Adenylate cyclase and a three-helix minibinder: problems in interface design

The target is adenylate cyclase from a Verrucomicrobiota bacterium, possibly one domain of the full protein.

Target sequence: MNNPARNGREIERKFLVKELPPGLDRFRSYPIAQGYLANEPGGRHVRLRKKGKTASLTFKVGRGNAREEREIQLSAKQFAALWPATVGRRLRKLRHEVPWKDLIIEIDTYRGRNAGLVVAEVEFPSQAAARKFQPPSWFGREVTGEKRYSNVKLARE

Starting binder sequence: DDENKEITKELLEIIEELAKFLLEEFDDKNDEDIKELKEILKEIKDFMKNGDENDPKIMKKVIKLFFKLVDLYFKNN

Backbone model:
Amino acid sequence: MNNPARNGREIERKFLVKELPPGLDRFRSYPIAQGYLANEPGGRHVRLRKKGKTASLTFKVGRGNAREEREIQLSAKQFAALWPATVGRRLRKLRHEVPWKDLIIEIDTYRGRNAGLVVAEVEFPSQAAARKFQPPSWFGREVTGEKRYSNVKLARE
Amino acid sequence: DDENKEITKELLEIIEELAKFLLEEFDDKNDEDIKELKEILKEIKDFMKNGDENDPKIMKKVIKLFFKLVDLYFKNN
């Protein structure tokens, strides 16, 4: 059953990865290809993403570590029809999901123009939980909110 | 050009589907928001029927229409 839309408030922190944790390959991973249909003032963008076999269209509004988003699942046909509109605004990465305490750390290893970049993203249920988060020792510098490390910027040519 | 027509058509179909979904979700919303959503849906449908496929600004217009819908969506969540 297709859910045409899913809503939520995204609260996340983002870090460079200083050193990959041992045994990363034991954790669930999947390729991500994503591209942008629109990028408007106020942090407004429309994104296509293929996450493994699952395709979606997402709109996001807001800046910093708390943004409103809505995701719509797409059929493979819909994704294929829209994907050409993202030329010049794409990225590819491999995502590992690493459980850590009550959280999931998403470790993104970028490919292509962004090769060499590894980023950890952690999503939180509240701002209070985000503030209390103590990064593991293998995290490097926090880059939350830095435009250079936003996916919309990383997707640009 | 034919690729741009296909992209525009598919995007309009997706936003029409979202607009219809939102109309069903507005059961207890105020009349002004329901009226605005219906006007957006009418504009989408008119664009699908009468839109100039050769308009060089067609994608920009479709994206603007899409964000009108997105704004209304987030206002009501």
């Amino acid at each position: 059953m297709n859910n045409p839309a899913r809503n939520g408030r995204e609260i996340e922190r983002k870090f460079l990865v200083k050193e990959l944790p041992p045994g990363l390959d034991r954790f669930r991973s999947y390729p991500i290809a994503q591209g942008y249909l629109a990028n408007e003032p106020g942090g407004r963008h429309v994104r296509l993403r293929k996450k493994g076999k699952t395709a979606s269209l997402t709109f996001k509004v807001g800046r910093g570590n708390a943004r409103e988003e809505r995701e719509i699942q797409l059929s493979a046909k819909q994704f294929a029809a829209l994907w050409p509109a993202t030329v010049g605004r794409r990225l590819r990465k491999l995502r590992h999901e690493v459980p850590w305490k009550d959280l999931i750390i998403e470790i993104d290893t970028y490919r292509g123009r962004n090769a060499g970049l590894v980023v950890a993203e952690v999503e939180f249920p509240s701002q209070a939980a985000a503030r209390k988060f103590q990064p593991p020792s293998w995290f490097g510098r926090e880059v939350t909110g830095e435009k250079r490390y936003s996916n919309v910027k990383l997707a640009r040519e | 050009d034919d690729e741009n027509k296909e992209i525009t058509k598919e995007l309009l179909e997706i936003i029409e589907e979202l607009a219809k979904f939102l109309l069903e979700e507005f059961d207890d919303k105020n009349d002004e928001d329901i009226k605005e959503l219906k006007e957006i849906l009418k504009e989408i449908k008119d664009f699908m029927k009468n839109g100039d496929e050769n308009d060089p600004k067609i994608m920009k217009k479709v994206i603007k229409l899409f964000f009108k819908l997105v704004d209304l969506y987030f206002k009501n969540n």

Every structure and every effect described here is computed, inferred from how a structure prediction model scores the interface; nothing has been measured.

Problem: The first parent sequence is the starting binder. Briefly: Y73M and binding?

Solution: The prediction is that it impairs it. Tyr73 sits on the binder's third helix, where it hydrogen-bonds to the target's Arg70 and rests against it. In the variant, Met73 is not placed with any confidence. A likely reason is that methionine is greasy and flexible, with neither the hydroxyl nor the aromatic ring that tyrosine offers to an arginine. The parent sequence stays the starting binder.

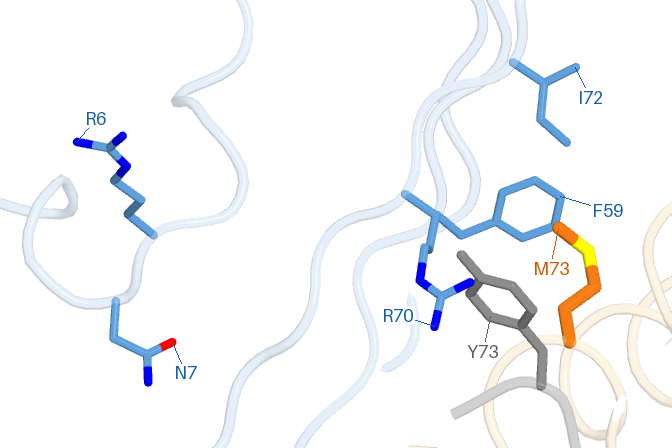
Close-up of Y73M with target residues Arg6, Asn7, Phe59, Arg70 and Ile72; the old side chain is gray, the new one orange and the target's residues blue. Each close-up shows one of several predicted models, with close polar atoms joined by dashes; a bond that most other predictions lack is treated as absent in the text.

Problem: If it isn't too much trouble, could you let me know whether D71E, made in the same parent sequence, is likely to hurt the interaction with the target?

Solution: Yes, it likely hurts it. Asp71, also on the third helix, forms a salt bridge with the target's Arg44. Glutamate keeps the negative charge, yet the model cannot settle on a position for it. Since the charge is unchanged, the extra length of the glutamate side chain is the probable culprit, as if this pairing has room for the shorter acid only. The parent sequence is again unchanged.

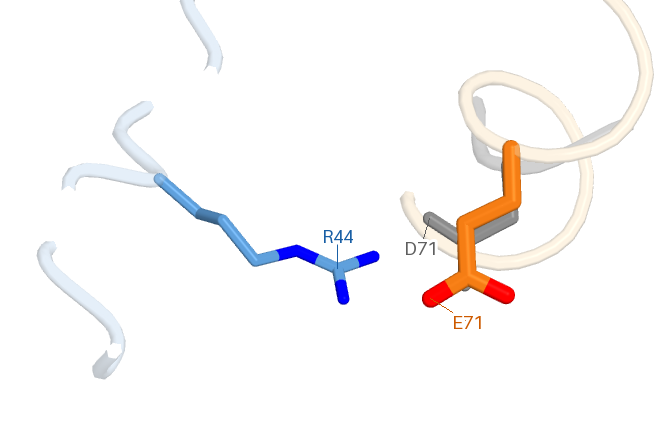
Close-up of D71E, with the variant laid onto the earlier design's pose, and target residue Arg44.

Problem: Characterise the effect of E6P on binding to the target, with the starting binder still as the parent sequence.

Solution: Unfavourable: binding is predicted to suffer. Glu6 lies on the first helix and makes only slight contact with the target's Ala81, so little is lost by removing its side chain. The harm more plausibly comes from what proline does to the binder itself. Proline has no backbone NH to give to a helix and tends to disrupt one, and this helix carries other contact residues. The new residue has no reliable placement, and the change is dropped.

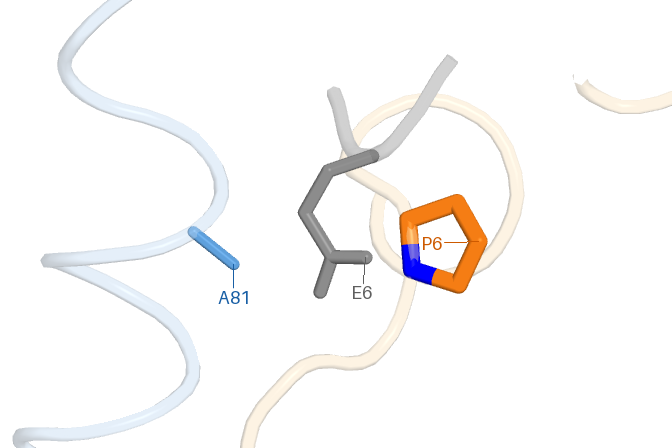
Close-up of E6P with target residue Ala81.

Problem: Is the V70F variant of the starting binder predicted to be the better binder here?

Solution: Yes, predicted better. Val70 is on the third helix and touches the target's Phe59. Phenylalanine keeps that contact and adds one with the target's Arg70. The larger aromatic side chain probably helps by covering more of the surface, since it can lie against another aromatic ring and also against the arginine. V70F is carried forward, and the parent sequence now has Phe70.

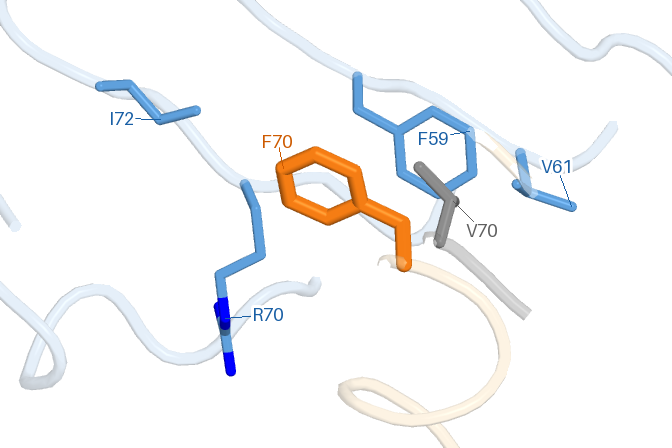
Close-up of V70F with target residues Phe59, Val61, Arg70 and Ile72.

Problem: If the binder with Phe70 also carried N77H, would its binding to the target get stronger?

Solution: No, binding would be expected to stay about the same. Asn77 is at the very end of the chain, in a loop past the third helix, where it only grazes the target's Asn7 and Arg70. His77 makes no lasting contact at all. With so little interaction there to begin with, there is probably little to lose. The change is not kept.

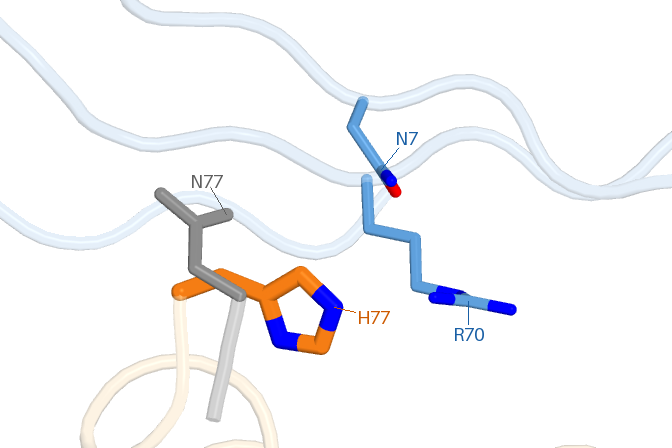
Close-up of N77H with target residues Asn7 and Arg70.

Problem: If we introduced F67L/F74Y into the same parent sequence, should we expect the binder to improve?

Solution: No, expect a decline, and a large one by prediction. Both residues are on the third helix. Phe67 nestles among the target's Ala38, Glu40, Arg44 and Val46, while Phe74 lies against Glu68, Glu69 and Arg70. Neither replacement is confidently positioned. Leucine gives up an aromatic ring and tyrosine adds a polar hydroxyl, and either could be costly. Because the two changes came together, the loss cannot be assigned to one of them. The parent sequence stands.

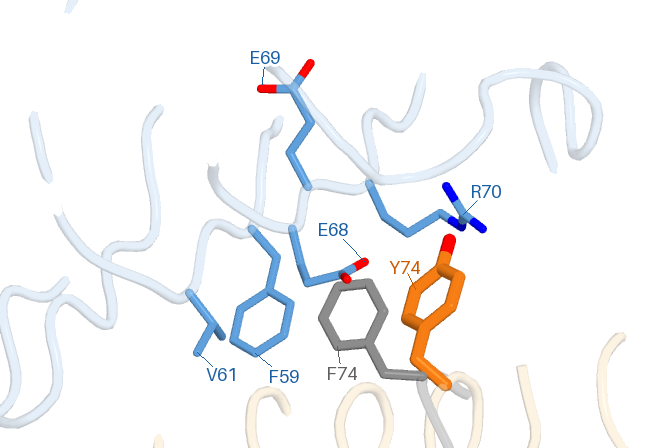
Close-up of F74Y, with the variant laid onto the earlier design's pose, and target residues Phe59, Val61, Glu68, Glu69 and Arg70.

Problem: Briefly: I7L and binding, with Phe70 still in the parent sequence?

Solution: It impairs it, and the predicted loss is large. Ile7 is on the first helix, against the target's Pro84 and Ala85. Leucine has the same number of atoms and is just as hydrophobic, but it branches at a different point, and the model finds no dependable placement for it. The shape of the side chain may therefore matter here, though the contacts alone do not explain so big a drop. Ile7 is retained.

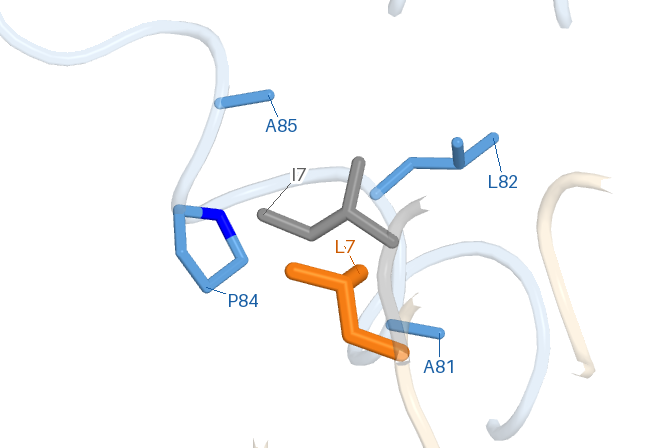
Close-up of I7L with target residues Ala81, Leu82, Pro84 and Ala85.

Problem: If it isn't too much trouble, could you let me know whether E10K is likely to hurt the interaction with the target, again starting from the Phe70 parent sequence?

Solution: Yes, it likely hurts it. Glu10, on the first helix, lies along the target's Gln78, Ala81 and Leu82. Lys10 reverses the charge and is not confidently placed. None of those three neighbours is charged, so they do not show why a positive side chain should be worse than a negative one; the contacts leave this result partly unexplained. The parent sequence keeps Glu10.

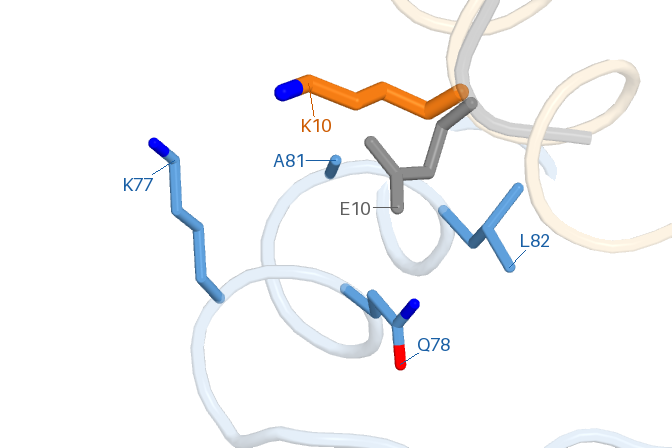
Close-up of E10K with target residues Lys77, Gln78, Ala81 and Leu82.

Problem: Characterise the effect of E3I/E10A on binding to the target, in the same parent sequence.

Solution: Neutral: binding is predicted to be essentially unaltered. Both positions are on the first helix. Ile3 rests on the target's Pro84 just as Glu3 did. Ala10 keeps only Leu82 out of the three residues that Glu10 reached, but the binder's Ile14 picks up Gln78. That gain may offset what the smaller side chain gives up. As a pair, the changes neither help nor harm, and they are not carried forward.

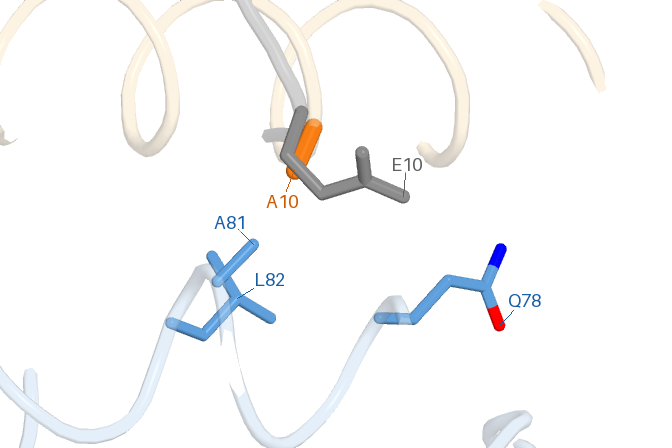
Close-up of E10A with target residues Gln78, Ala81 and Leu82.

Problem: Is the L18M/I63E variant of the Phe70 parent sequence predicted to be the better binder here?

Solution: No, predicted worse. Leu18, on the first helix, lightly meets the target's Ile72, and Ile63, on the third, lightly meets Leu37 and Ala38. Neither new side chain is placed with confidence. Putting a charged glutamate beside two nonpolar residues is the more obvious liability, but the pair was made together, so methionine's share is unknown. Both changes are left out.

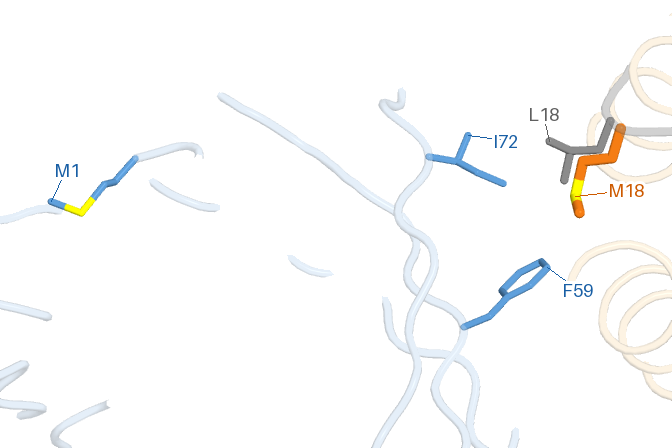
Close-up of L18M with target residues Met1, Phe59 and Ile72.

Problem: If the same parent sequence carried I14A/D71E, would its binding to the target get stronger?

Solution: No, it would be expected to weaken instead. Ile14, on the first helix, has light contact with the target's Leu74, Gln78 and Leu82, while Asp71 holds the salt bridge with Arg44. Neither replacement has a trustworthy position. D71E was also predicted to be harmful by itself in the starting binder, so it could account for the loss here. Whether I14A adds to the damage remains open. The parent sequence is unchanged.

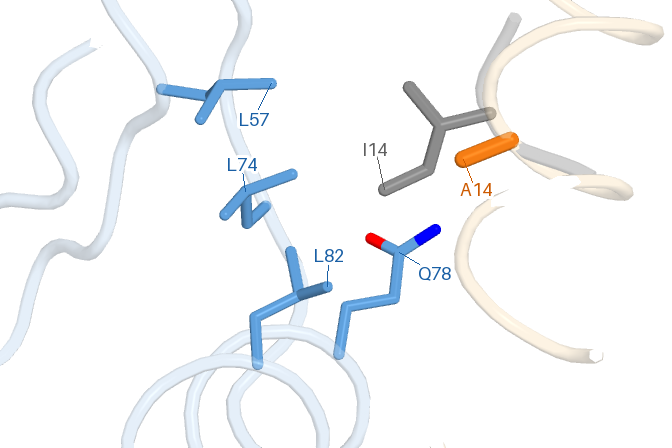
Close-up of I14A, with the variant laid onto the earlier design's pose, and target residues Leu57, Leu74, Gln78 and Leu82.

Problem: If we introduced Y73W into the Phe70 parent sequence, should we expect the binder to improve?

Solution: Yes, improvement is expected. Tyr73 hydrogen-bonds to the target's Arg70 and lies against it. Trp73 gives up that hydrogen bond but stays against Arg70 and adds contacts with Ala5 and Ile72. The wider aromatic surface probably more than repays the lost polar contact. Y73W is carried forward, so the parent sequence now has both Phe70 and Trp73.

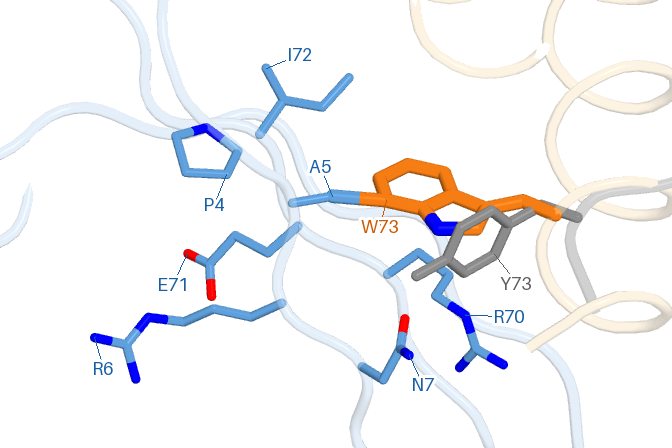
Close-up of Y73W with target residues Pro4, Ala5, Arg6, Asn7, Arg70, Glu71 and Ile72.

Problem: Briefly: W73G and binding, in this new parent sequence?

Solution: It impairs it, with a large predicted loss. Trp73 covers the target's Ala5, Arg70 and Ile72; glycine has no side chain and keeps no lasting contact. Other parts of the interface shift too: the binder's Phe21 loses Met1 and Phe67 loses Ala38, although Ile63 gains Ala38. The simplest reading is that removing so large a side chain leaves a gap that nothing nearby fills. Trp73 stays.

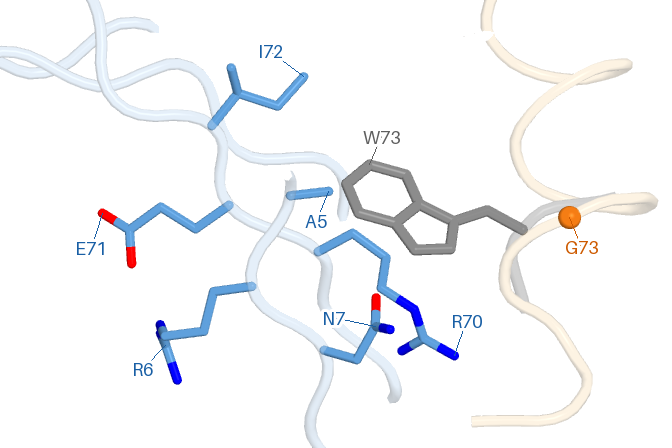
Close-up of W73G with target residues Ala5, Arg6, Asn7, Arg70, Glu71 and Ile72.

Problem: If it isn't too much trouble, could you let me know whether D71R is likely to hurt the interaction with the target, in the parent sequence with Phe70 and Trp73?

Solution: Yes, it likely hurts it, and severely. Asp71 forms its salt bridge with the target's Arg44. Arg71 puts a second positive charge in front of the first, so attraction probably gives way to repulsion, and only a faint contact with Arg44 remains. The binder's Trp73 also loses its contact with Ala5. Asp71 is kept.

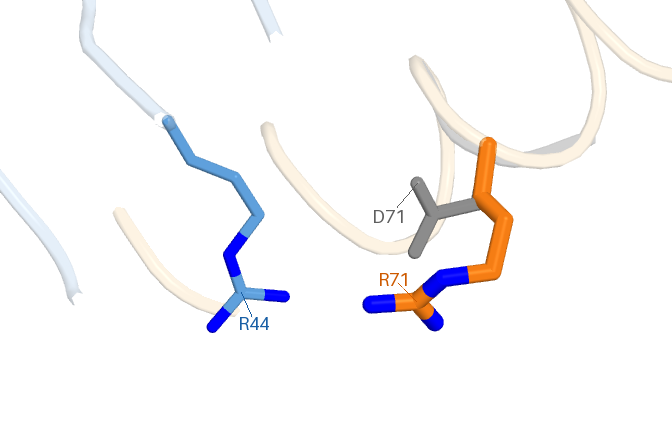
Close-up of D71R with target residue Arg44.

Problem: Characterise the effect of E10A/F66L on binding to the target, in the same parent sequence.

Solution: Favourable: binding is predicted to improve. On the first helix, Ala10 has only faint contact with the target's Ala81 and Leu82, but the binder's Ile14 now reaches Gln78 and Leu82. On the third helix, Phe66 touches Leu57, whereas Leu66 touches Val46. The smaller alanine may let the nonpolar Ile14 do more of the work. E10A was neutral when paired with E3I, and F66L has not been seen alone, so the credit cannot be divided. Both changes join the parent sequence.

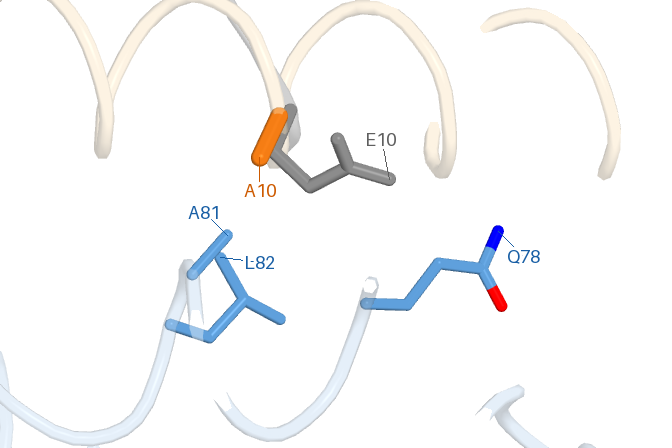
Close-up of E10A with target residues Gln78, Ala81 and Leu82.

Problem: Is the F74V/N77S variant of this updated parent sequence predicted to be the better binder here?

Solution: Yes, predicted better. Phe74, near the end of the third helix, lies against the target's Val61, Glu68 and Arg70; Val74 keeps the last two and exchanges Val61 for Phe59. In the loop beyond, Asn77 only brushes Asn7 and Arg70, while Ser77 hydrogen-bonds to Arg70. That new polar contact is a plausible source of the gain, but the two changes were made together and neither can be credited alone. Both are carried forward.

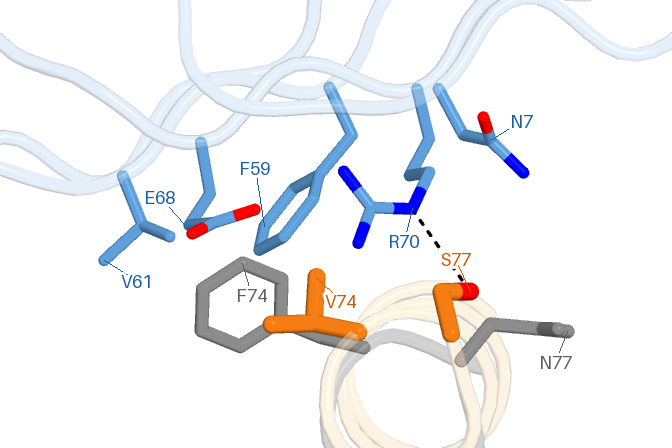
Close-up of F74V/N77S with target residues Asn7, Phe59, Val61, Glu68 and Arg70.

The best design overall is this last one, which carries V70F, Y73W, E10A, F66L, F74V and N77S, and is predicted to bind far better than the starting binder.

Final binder sequence: DDENKEITKALLEIIEELAKFLLEEFDDKNDEDIKELKEILKEIKDFMKNGDENDPKIMKKVIKLLFKLFDLWVKNS

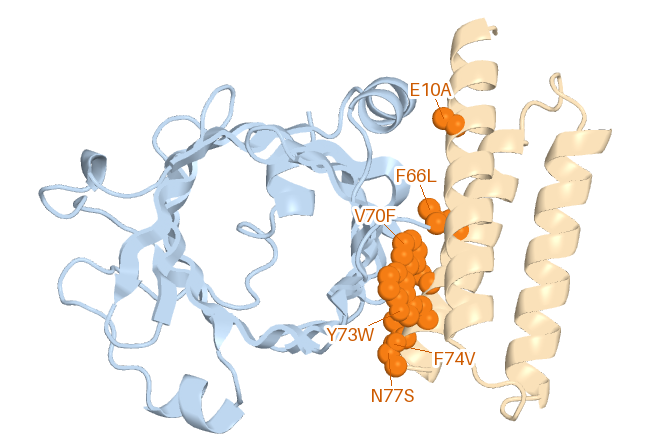
The whole final complex, with the target pale blue, the binder pale orange, and the side chains that differ from the start shown as orange spheres.

What does this target want from a binder? The predictions favor a third helix that does most of the work. At position 71 they favor aspartate, facing the target's Arg44: arginine does badly there, and glutamate fails even though its charge is right. Position 73 wants a broad aromatic side chain over Arg70 and Ile72, with tryptophan ahead of tyrosine, and methionine and glycine both losing. Position 70 favors phenylalanine over valine, against Phe59 and Arg70. Phe67 is best left in place among Ala38, Arg44 and Val46, though its replacement by leucine was tried only alongside another change.

The first helix supplies a smaller, mostly nonpolar contact. Isoleucine is favored at position 7, against Pro84 and Ala85, and even leucine is a poor substitute. Ile14 reaches Leu74, Gln78 and Leu82 and seems worth keeping, though alanine there was never tested alone. Position 10 accepts alanine in combination but not lysine.

Some lessons stay tentative. Leu66, Val74 and Ser77 belong to successful pairs, so their separate value is unknown; histidine at position 77 makes no real difference. The predictions advise against proline within the first helix, against losing the negative charge that faces Arg44, and against shrinking the aromatic side chain over Arg70. A glutamate at position 63, near Leu37 and Ala38, also looks unwise, though that evidence comes from a pair.